The target was the Rho-binding antiterminator of Gammaproteobacteria.

Target sequence: MKAYKPIPCMLHEQYEFAALKMRYIELVWLDEGGTERSIKVKPIDLFAKQGAEYLKGKTPAGEICLLRLDQIKSPVWAESGEPLLGSRD

Starting antibody Fv, numbered sequentially along each chain: VH: EVQLQQSGTVLARPGTSVKMSCKASGYTFTNYQMHWVKQRPGQGLEWIGSIFLGLRFANYKQKFKGKAKLTAVTSASTAYMEVNSLTNEDSAVYYCTRLPDSYDKAYWGQGTLVTVSA VL: DIQMTQTTSSLSASLGDRVTIGCRASQDNGHAVNWYQQKPDGAVRLLIYYTDKLQSGVPSRFSGSGSGTHFSLTISNLEQEDIGTYFCHQHLVRNVTFGSGTKLEIK

Predicted starting complex, target first:
């Protein structure tokens, strides 16, 4: 895997907020083969381990996911479709 | 240069309230949480809660819910904490702090000493 | 909730010594540990984040290590300015806790 690249602090704050409010987000995640997958997840916690930061989340089917924050793309609130971080124009 | 400047020492009577301030400078105030931490004399650090300044949402440790109230005036880059129904157990130094996150930086205020005595 | 335990409440050491301060988490939840120095006047500074990353502007004589539930801060070549109390800290969204502190005295 590539060296961890820190995400913007405002985005980190939004993930923490999502976990506290127990709200679903939809995101794109890169698997090991470089394939992008769209997934829906409810953040449970954020933590740092070995120089990288992770989102711990739970899918609607109950599956636990650990997603490295710099490998998440296009996070949106599942209910509204609005981006967690205001997109660049 | 990030600075967190806290209000001065408070001498208070039991049963009253105190509201203390934390003025931030050197960074965009609304981009970060502000955390509050309690330290009783000769004791360690105890997290009270945090306020998401861009979201105007406060999160508290359970024991401090209803005891502490976190607010902010974003136009003045100032966070506040009010502690009510003061007792001897509330005598402590209270810190505001921006704890480490994705940018690996932390900044602490100088602390506000609150002394509760009859 | 995760509790952070610093078994040693105080240490006395000589200038130039190598000092190691320990911190134990009550559970392994995959978290990393940060280390802070509190000077005698009460000022608090970050030294180490994410277990082993040195904060900008902190002397390289400070280092951190650990994993799972056991973490340590090491100060090599102890200097007079290192007097103070050292705290470990872990940050999960629902659980932010500090160790009880280890007071370091010179002599």
């Amino acid at each position: 895997m590539k060296a961890y690249k820190p995400i913007p602090c405002m985005l980190h704050e939004q993930y923490e907020f999502a976990a506290l409010k127990m709200r679903y987000i939809e995101l794109v995640w890169l698997d090991e083969g470089g394939t992008e997958r769209s997934i829906k997840v409810k953040p449970i916690d954020l933590f740092a381990k070995q120089g990288a930061e992770y989102l711990k989340g739970k899918t609607p089917a109950g599956e636990i996911c650990l997603l490295r924050l710099d490998q998440i793309k296009s996070p949106v609130w599942a209910e509204s479709g609005e981006p967690l971080l205001g997109s660049r124009d | 240069e990030v600075q967190l400047q806290q209000s001065g020492t408070v001498l208070a009577r039991p049963g009253t309230s105190v509201k203390m301030s934390c003025k931030a400078s050197g960074y965009t105030f609304t981009n970060y949480q502000m955390h509050w931490v309690k330290q009783r004399p000769g004791q360690g650090l105890e997290w009270i809660g945090s306020i998401f300044l861009g979201l105007r949402f406060a999160n508290y440790k359970q024991k401090f819910k209803g005891k502490a109230k976190l607010t902010a005036v974003t136009s003045a880059s100032t966070a506040y904490m009010e502690v009510n129904s003061l007792t001897n157990e509330d005598s402590a130094v209270y810190y505001c702090t921006r704890l480490p996150d994705s940018y690996d930086k932390a900044y602490w205020g100088q602390g506000t000493l609150v002394t509760v005595s009859a | 909730d995760i509790q952070m335990t610093q078994t040693t409440s105080s240490l006395s050491a000589s200038l130039g010594d190598r000092v190691t301060i320990g911190c134990r988490a009550s559970q392994d939840n995959g978290h990393a540990v940060n280390w802070y120095q509190q000077k005698p006047d009460g000022a608090v500074r970050l030294l180490i984040y994410y277990t082993d990353k040195l904060q900008s502007g902190v002397p390289s004589r400070f280092s951190g290590s650990g994993s799972g539930t056991h973490f340590s801060l090491t100060i090599s070549n102890l200097e007079q300015e290192d007097i103070g109390t050292y705290f470990c800290h872990q940050h999960l969204v629902r659980n932010v806790t500090f160790g009880s502190g280890t007071k370091l005295e010179i002599k």

All structures and binding effects here were computed, not measured.

The first mutant combined VH Leu55→Tyr/VL Leu92→Gly. The VH leucine, in CDR-H2, had rested against the target's Phe17, and the VL leucine, in CDR-L3, against its Asp45. Owing to these replacements, the modelled complex strengthened, and the mutant became the incumbent. The tyrosine kept the Phe17 contact and also reached the target's Gln14 with a hydrogen bond. That plausibly outweighed the loss of the VL leucine's contact and of VL Val93's backbone bond to Asp45, though neither replacement was tested alone.

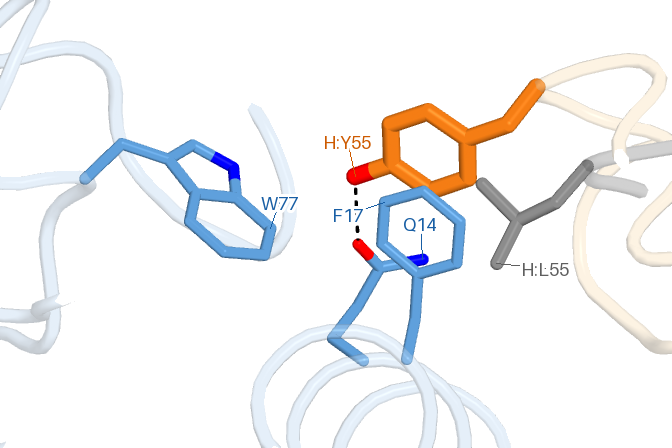
VH Leu55→Tyr, with the old side chain gray, the new one orange, and target Gln14, Phe17 and Trp77 blue. These views use one predicted model apiece and draw its polar contacts as dashes; the text counts only contacts that most of the models share.

Next came VH Tyr32→Trp/Asp104→Lys. The CDR-H1 tyrosine had touched target Cys9 and Met10, and the CDR-H3 aspartate had touched Cys9. Incorporating the pair reduced predicted affinity. Tryptophan traded Met10 for target Glu13, while lysine found no steady partner. Either the larger ring or the charge reversal could have been responsible.

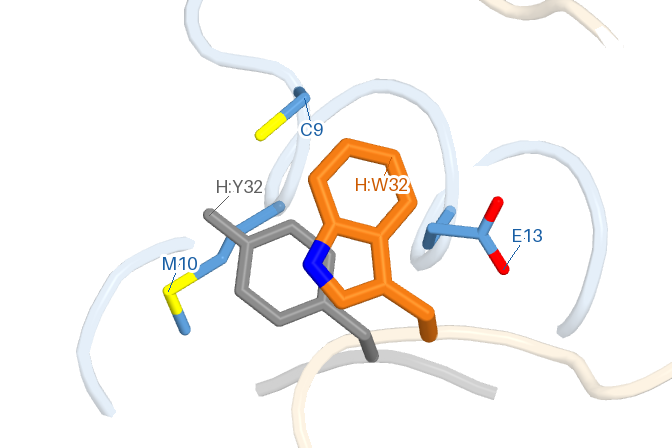
VH Tyr32→Trp beside target Cys9, Met10 and Glu13.

VH Tyr32→Phe/VL Tyr50→Lys changed the same VH tyrosine along with one in CDR-L2 that hydrogen-bonded to target Glu53. Introduced into the incumbent, they produced no net change in computed binding and were not kept. Phenylalanine lay against target Cys9 and Glu13, and lysine formed a salt bridge with Glu53. Each may have been a fair substitute, or their effects may have cancelled.

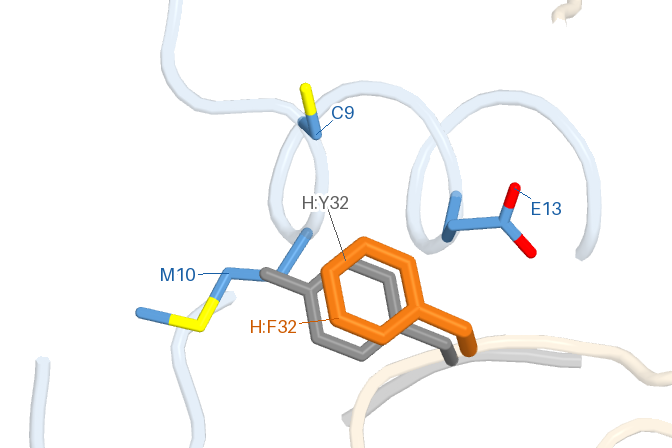
VH Tyr32→Phe with target Cys9, Met10 and Glu13.

VH Tyr32→Ala/Tyr103→Asn replaced the ring beside target Cys9 and Met10 and a CDR-H3 ring that lay on target Tyr4 and Pro6. In the binder, this pair compromised predicted affinity. Alanine made no lasting contact, and asparagine only grazed target Ile7 and Cys9, suggesting that at least one ring provided useful packing.

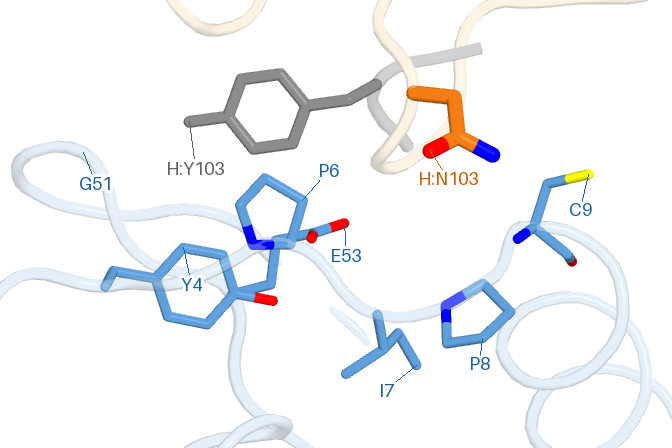
VH Tyr103→Asn near target Tyr4, Pro6, Ile7 and Cys9.

In CDR-L1, VL Gly30→Met/His31→Gly altered a glycine that brushed target Phe47 and Ala48, and its neighboring histidine, which leaned on Phe47 and hydrogen-bonded to target Asp45 and the Leu46 backbone. Carrying both, the modelled complex appeared less stable than the incumbent. Methionine gained no steady contact, and the new glycine merely skimmed Ala48. Losing the histidine's bonds was the likely cost.

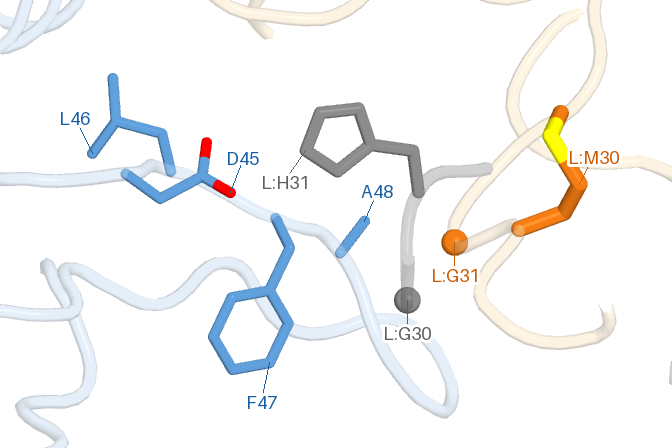
VL Gly30→Met/His31→Gly alongside target Asp45, Leu46, Phe47 and Ala48.

VH Phe52→Ala/VL Asn29→Ser involved a CDR-H2 ring seated on the target's helical Glu16, Phe17 and Leu20, and a CDR-L1 asparagine with no steady contact. With these replacements, predicted binding weakened sharply. No reliable pose emerged, so new contacts could not be read, but the missing hydrophobic ring was the natural suspect.

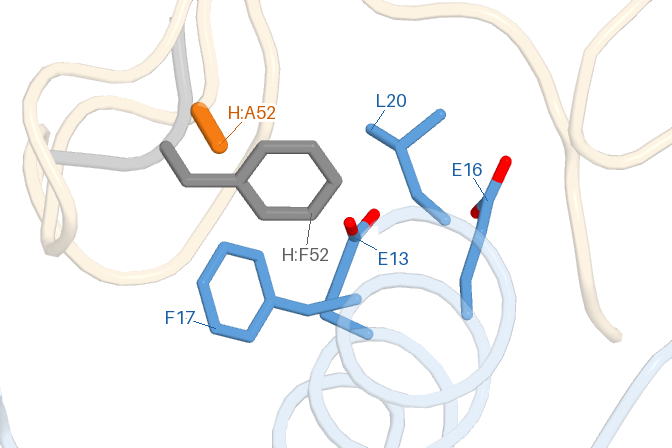
VH Phe52→Ala facing target Glu13, Glu16, Phe17 and Leu20.

VH Phe52→Val/Tyr103→Phe revisited that ring together with the tyrosine on target Tyr4 and Pro6. Incorporating them greatly reduced expected affinity. The new phenylalanine preserved the tyrosine's contacts and added target Glu53, whereas valine reached only target Phe17. This pointed to valine being too small to cover the helix, although the lost hydroxyl may also have mattered.

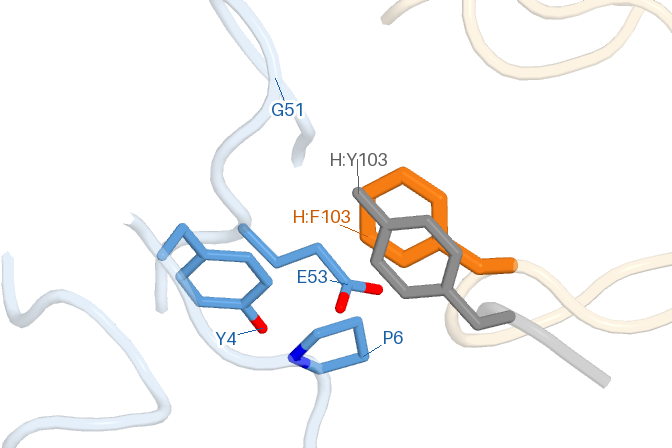
VH Tyr103→Phe among target Tyr4, Pro6, Gly51 and Glu53.

VL His31→Gly/Val93→Ile replaced the histidine bonded to the target's strand and a CDR-L3 valine nestled among target Ala19, Leu20, Asp45 and Leu46. Introduced into the incumbent, they produced a loss in computed binding. Isoleucine touched only target Glu16 and Leu46, perhaps fitting less snugly, and glycine again gave up the histidine's hydrogen bonds.

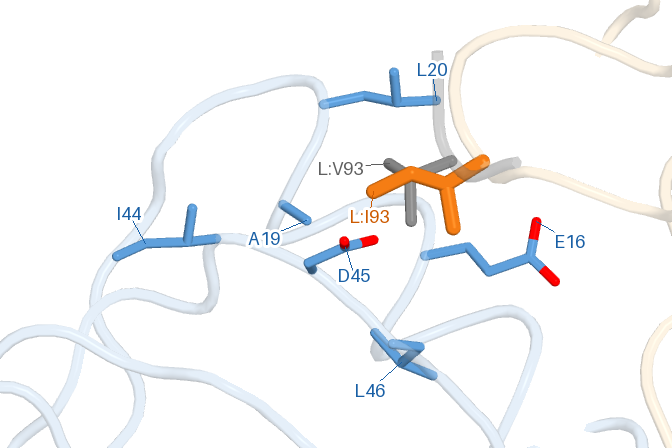
VL Val93→Ile amid target Glu16, Ala19, Leu20, Asp45 and Leu46.

VH Tyr55→Asn/Tyr103→Leu exchanged the tyrosine on target Gln14 and Phe17 and the one on target Tyr4 and Pro6. The resulting binder's predicted affinity was severely compromised. It could not be placed on the target with confidence, so the loss of aromatic surface remained only a plausible explanation.

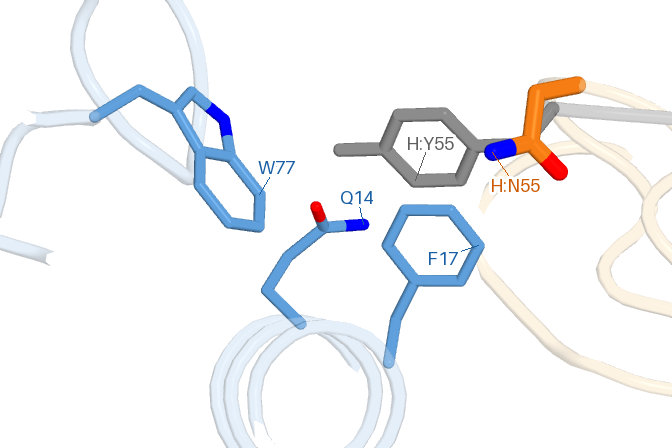
VH Tyr55→Asn, overlaid on the incumbent's pose, with target Gln14, Phe17 and Trp77.

VH Phe52→Asn/VL His31→Phe put a polar group in place of the ring on the target's helix, and a nonpolar ring in place of the histidine bonded to its strand. Carrying these, the modelled complex appeared far less stable than the incumbent. No trustworthy pose was found, but asparagine offers little hydrophobic surface and a phenylalanine side chain cannot hydrogen-bond, so both may have hurt.

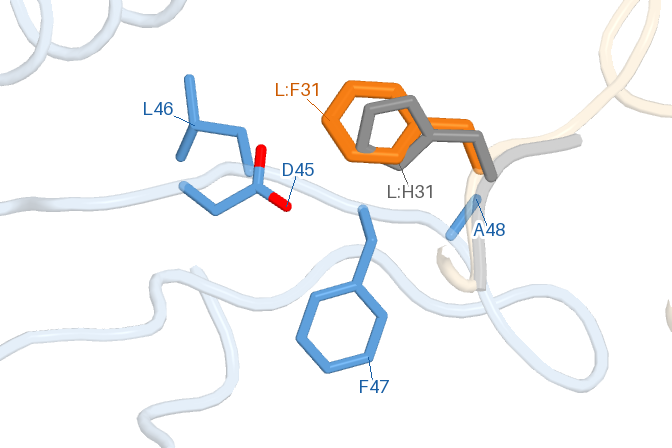
VL His31→Phe, overlaid on the incumbent's pose, with target Asp45, Leu46, Phe47 and Ala48.

In VH Asp101→Leu/VL Tyr50→Lys, the CDR-H3 aspartate had touched target His12, bonding to it through its own backbone, and sat near the like charges of target Glu13 and Glu16. The tyrosine had bonded to target Glu53. Owing to the pair, the computed complex weakened greatly, leaving its pose uncertain. Because the same lysine had appeared in a neutral mutant, suspicion fell on leucine, which may have suited this polar patch poorly.

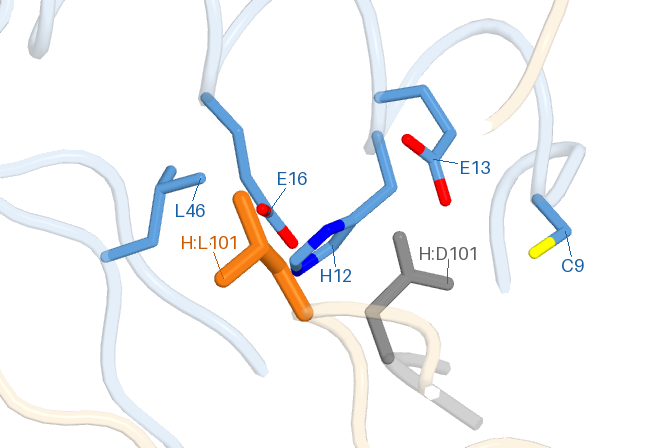
VH Asp101→Leu, overlaid on the incumbent's pose, near target His12, Glu13 and Glu16.

VH Gln33→Asn/Asp101→Glu shortened a CDR-H1 glutamine that hydrogen-bonded to target Glu13 and Glu16, and lengthened the aspartate by target His12. Incorporating both lowered predicted affinity. Asparagine bonded only to Glu16, while glutamate kept the backbone bond to His12 but no longer packed against it. Side-chain length seemed to matter even with the chemistry conserved.

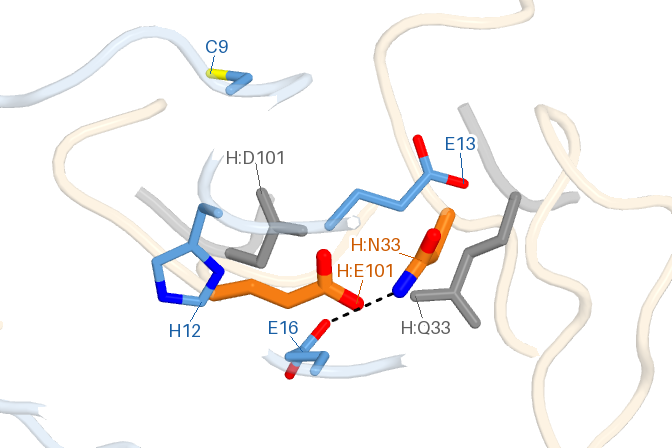
VH Gln33→Asn/Asp101→Glu with target Cys9, His12, Glu13 and Glu16.

VH Asn59→Asp/Tyr103→Glu placed acids where a CDR-H2 asparagine had met target Leu20 and the tyrosine had met target Tyr4 and Pro6. In the incumbent, they produced a large loss in expected binding. Aspartate scarcely reached Leu20, glutamate lay against target Cys9 instead, and hydrogen bonds rearranged elsewhere. Extra negative charge was probably unwelcome at an already acidic site.

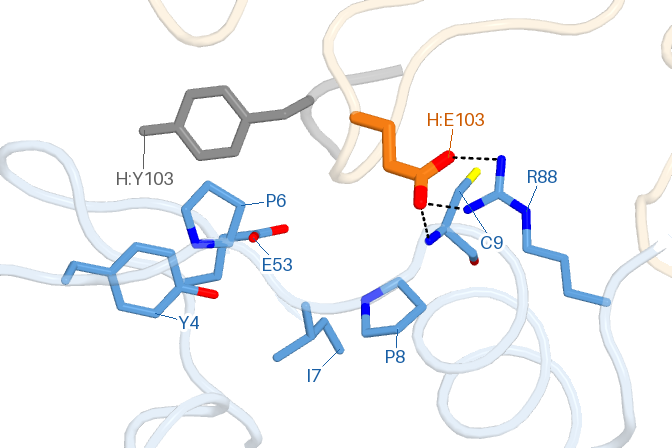
VH Tyr103→Glu near target Tyr4, Pro6, Cys9 and Glu53.

VH Tyr32→His/Gln33→Asn changed adjacent residues that together spanned target Cys9, Met10, Glu13 and Glu16. Introduced into the binder, they gave a lower predicted affinity. Histidine held only Cys9, and asparagine only Glu13. Once again, the shorter amide apparently could not bridge both glutamates.

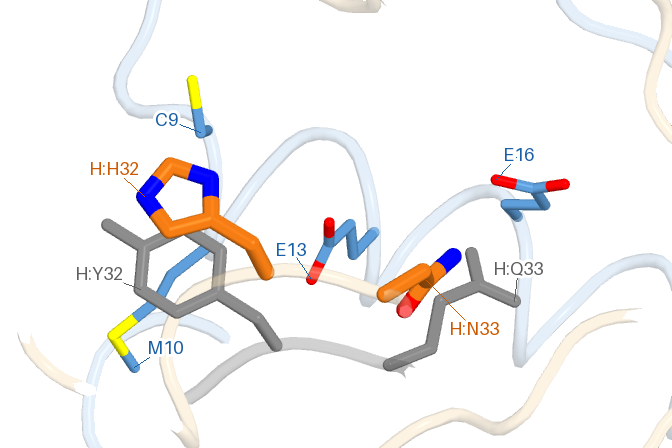
VH Tyr32→His/Gln33→Asn beside target Cys9, Met10, Glu13 and Glu16.

VH Asn31→Gly/Ser102→Arg replaced a CDR-H1 asparagine resting on target Met10 and a CDR-H3 serine that lightly brushed target Ile7, Cys9, His12 and Glu53. Carrying these, the modelled complex appeared more stable than the incumbent, and both were kept. Arginine formed a salt bridge with Glu53, bonded to the Ile7 backbone and lay along Cys9 and His12. Glycine touched little, but VH Thr28 now met Met10, and VH Tyr103 also bonded to the Ile7 backbone. Arginine's reach and charge were the likelier source of the gain, though glycine may have contributed.

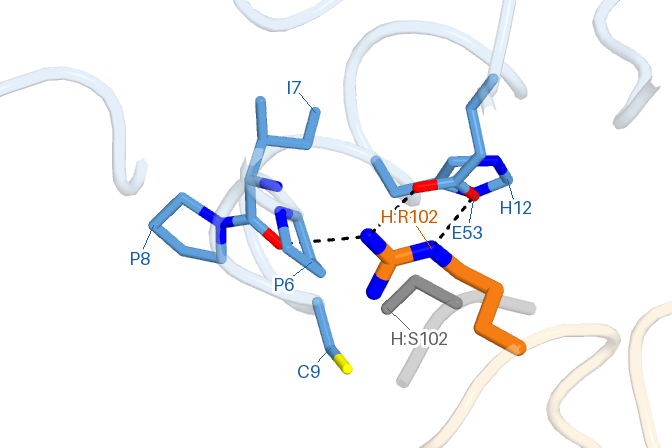
VH Ser102→Arg among target Ile7, Cys9, His12 and Glu53.

That mutant was the best overall, carrying VH Asn31→Gly/Leu55→Tyr/Ser102→Arg and VL Leu92→Gly. It was predicted to bind far better than the starting design, with moderate confidence in the modelled interface.

Final sequence: VH: EVQLQQSGTVLARPGTSVKMSCKASGYTFTGYQMHWVKQRPGQGLEWIGSIFLGYRFANYKQKFKGKAKLTAVTSASTAYMEVNSLTNEDSAVYYCTRLPDRYDKAYWGQGTLVTVSA VL: DIQMTQTTSSLSASLGDRVTIGCRASQDNGHAVNWYQQKPDGAVRLLIYYTDKLQSGVPSRFSGSGSGTHFSLTISNLEQEDIGTYFCHQHGVRNVTFGSGTKLEIK

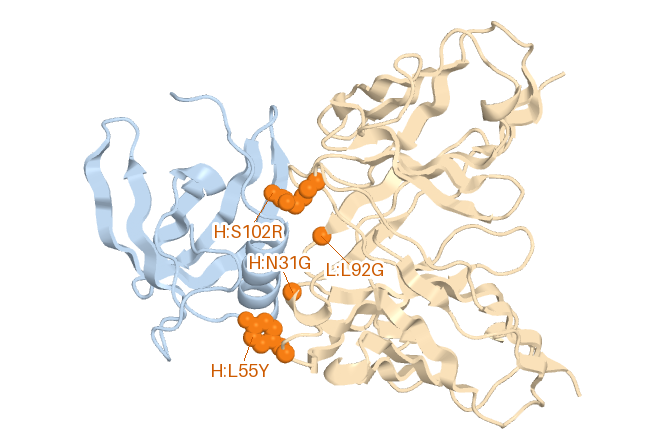
The final complex, with the target pale blue, the binder pale orange, and side chains that differ from the start as orange spheres.

The predictions favored a binder that covered the target's helix with aromatic rings: VH Phe52, Tyr55 and Phe57 around target Phe17 and Leu20, and tyrosine or perhaps phenylalanine at VH 32 beside target Cys9. VH Tyr103 covered the nearby loop, and the compact VL Val93 fitted between helix and strand. They also favored polar groups with enough reach, namely VH Gln33 for target Glu13 and Glu16, VL His31 for target Asp45 and the Leu46 backbone, and VH Arg102 with VL Tyr50 for target Glu53.

Because replacements came in pairs, lessons about single positions remained inferences. Still, the predictions argued against shrinking VH Phe52 or Gln33, replacing VL His31 or VH Tyr103, adding acids at the interface, or swapping out VH Asp101 merely because it sat near like charges.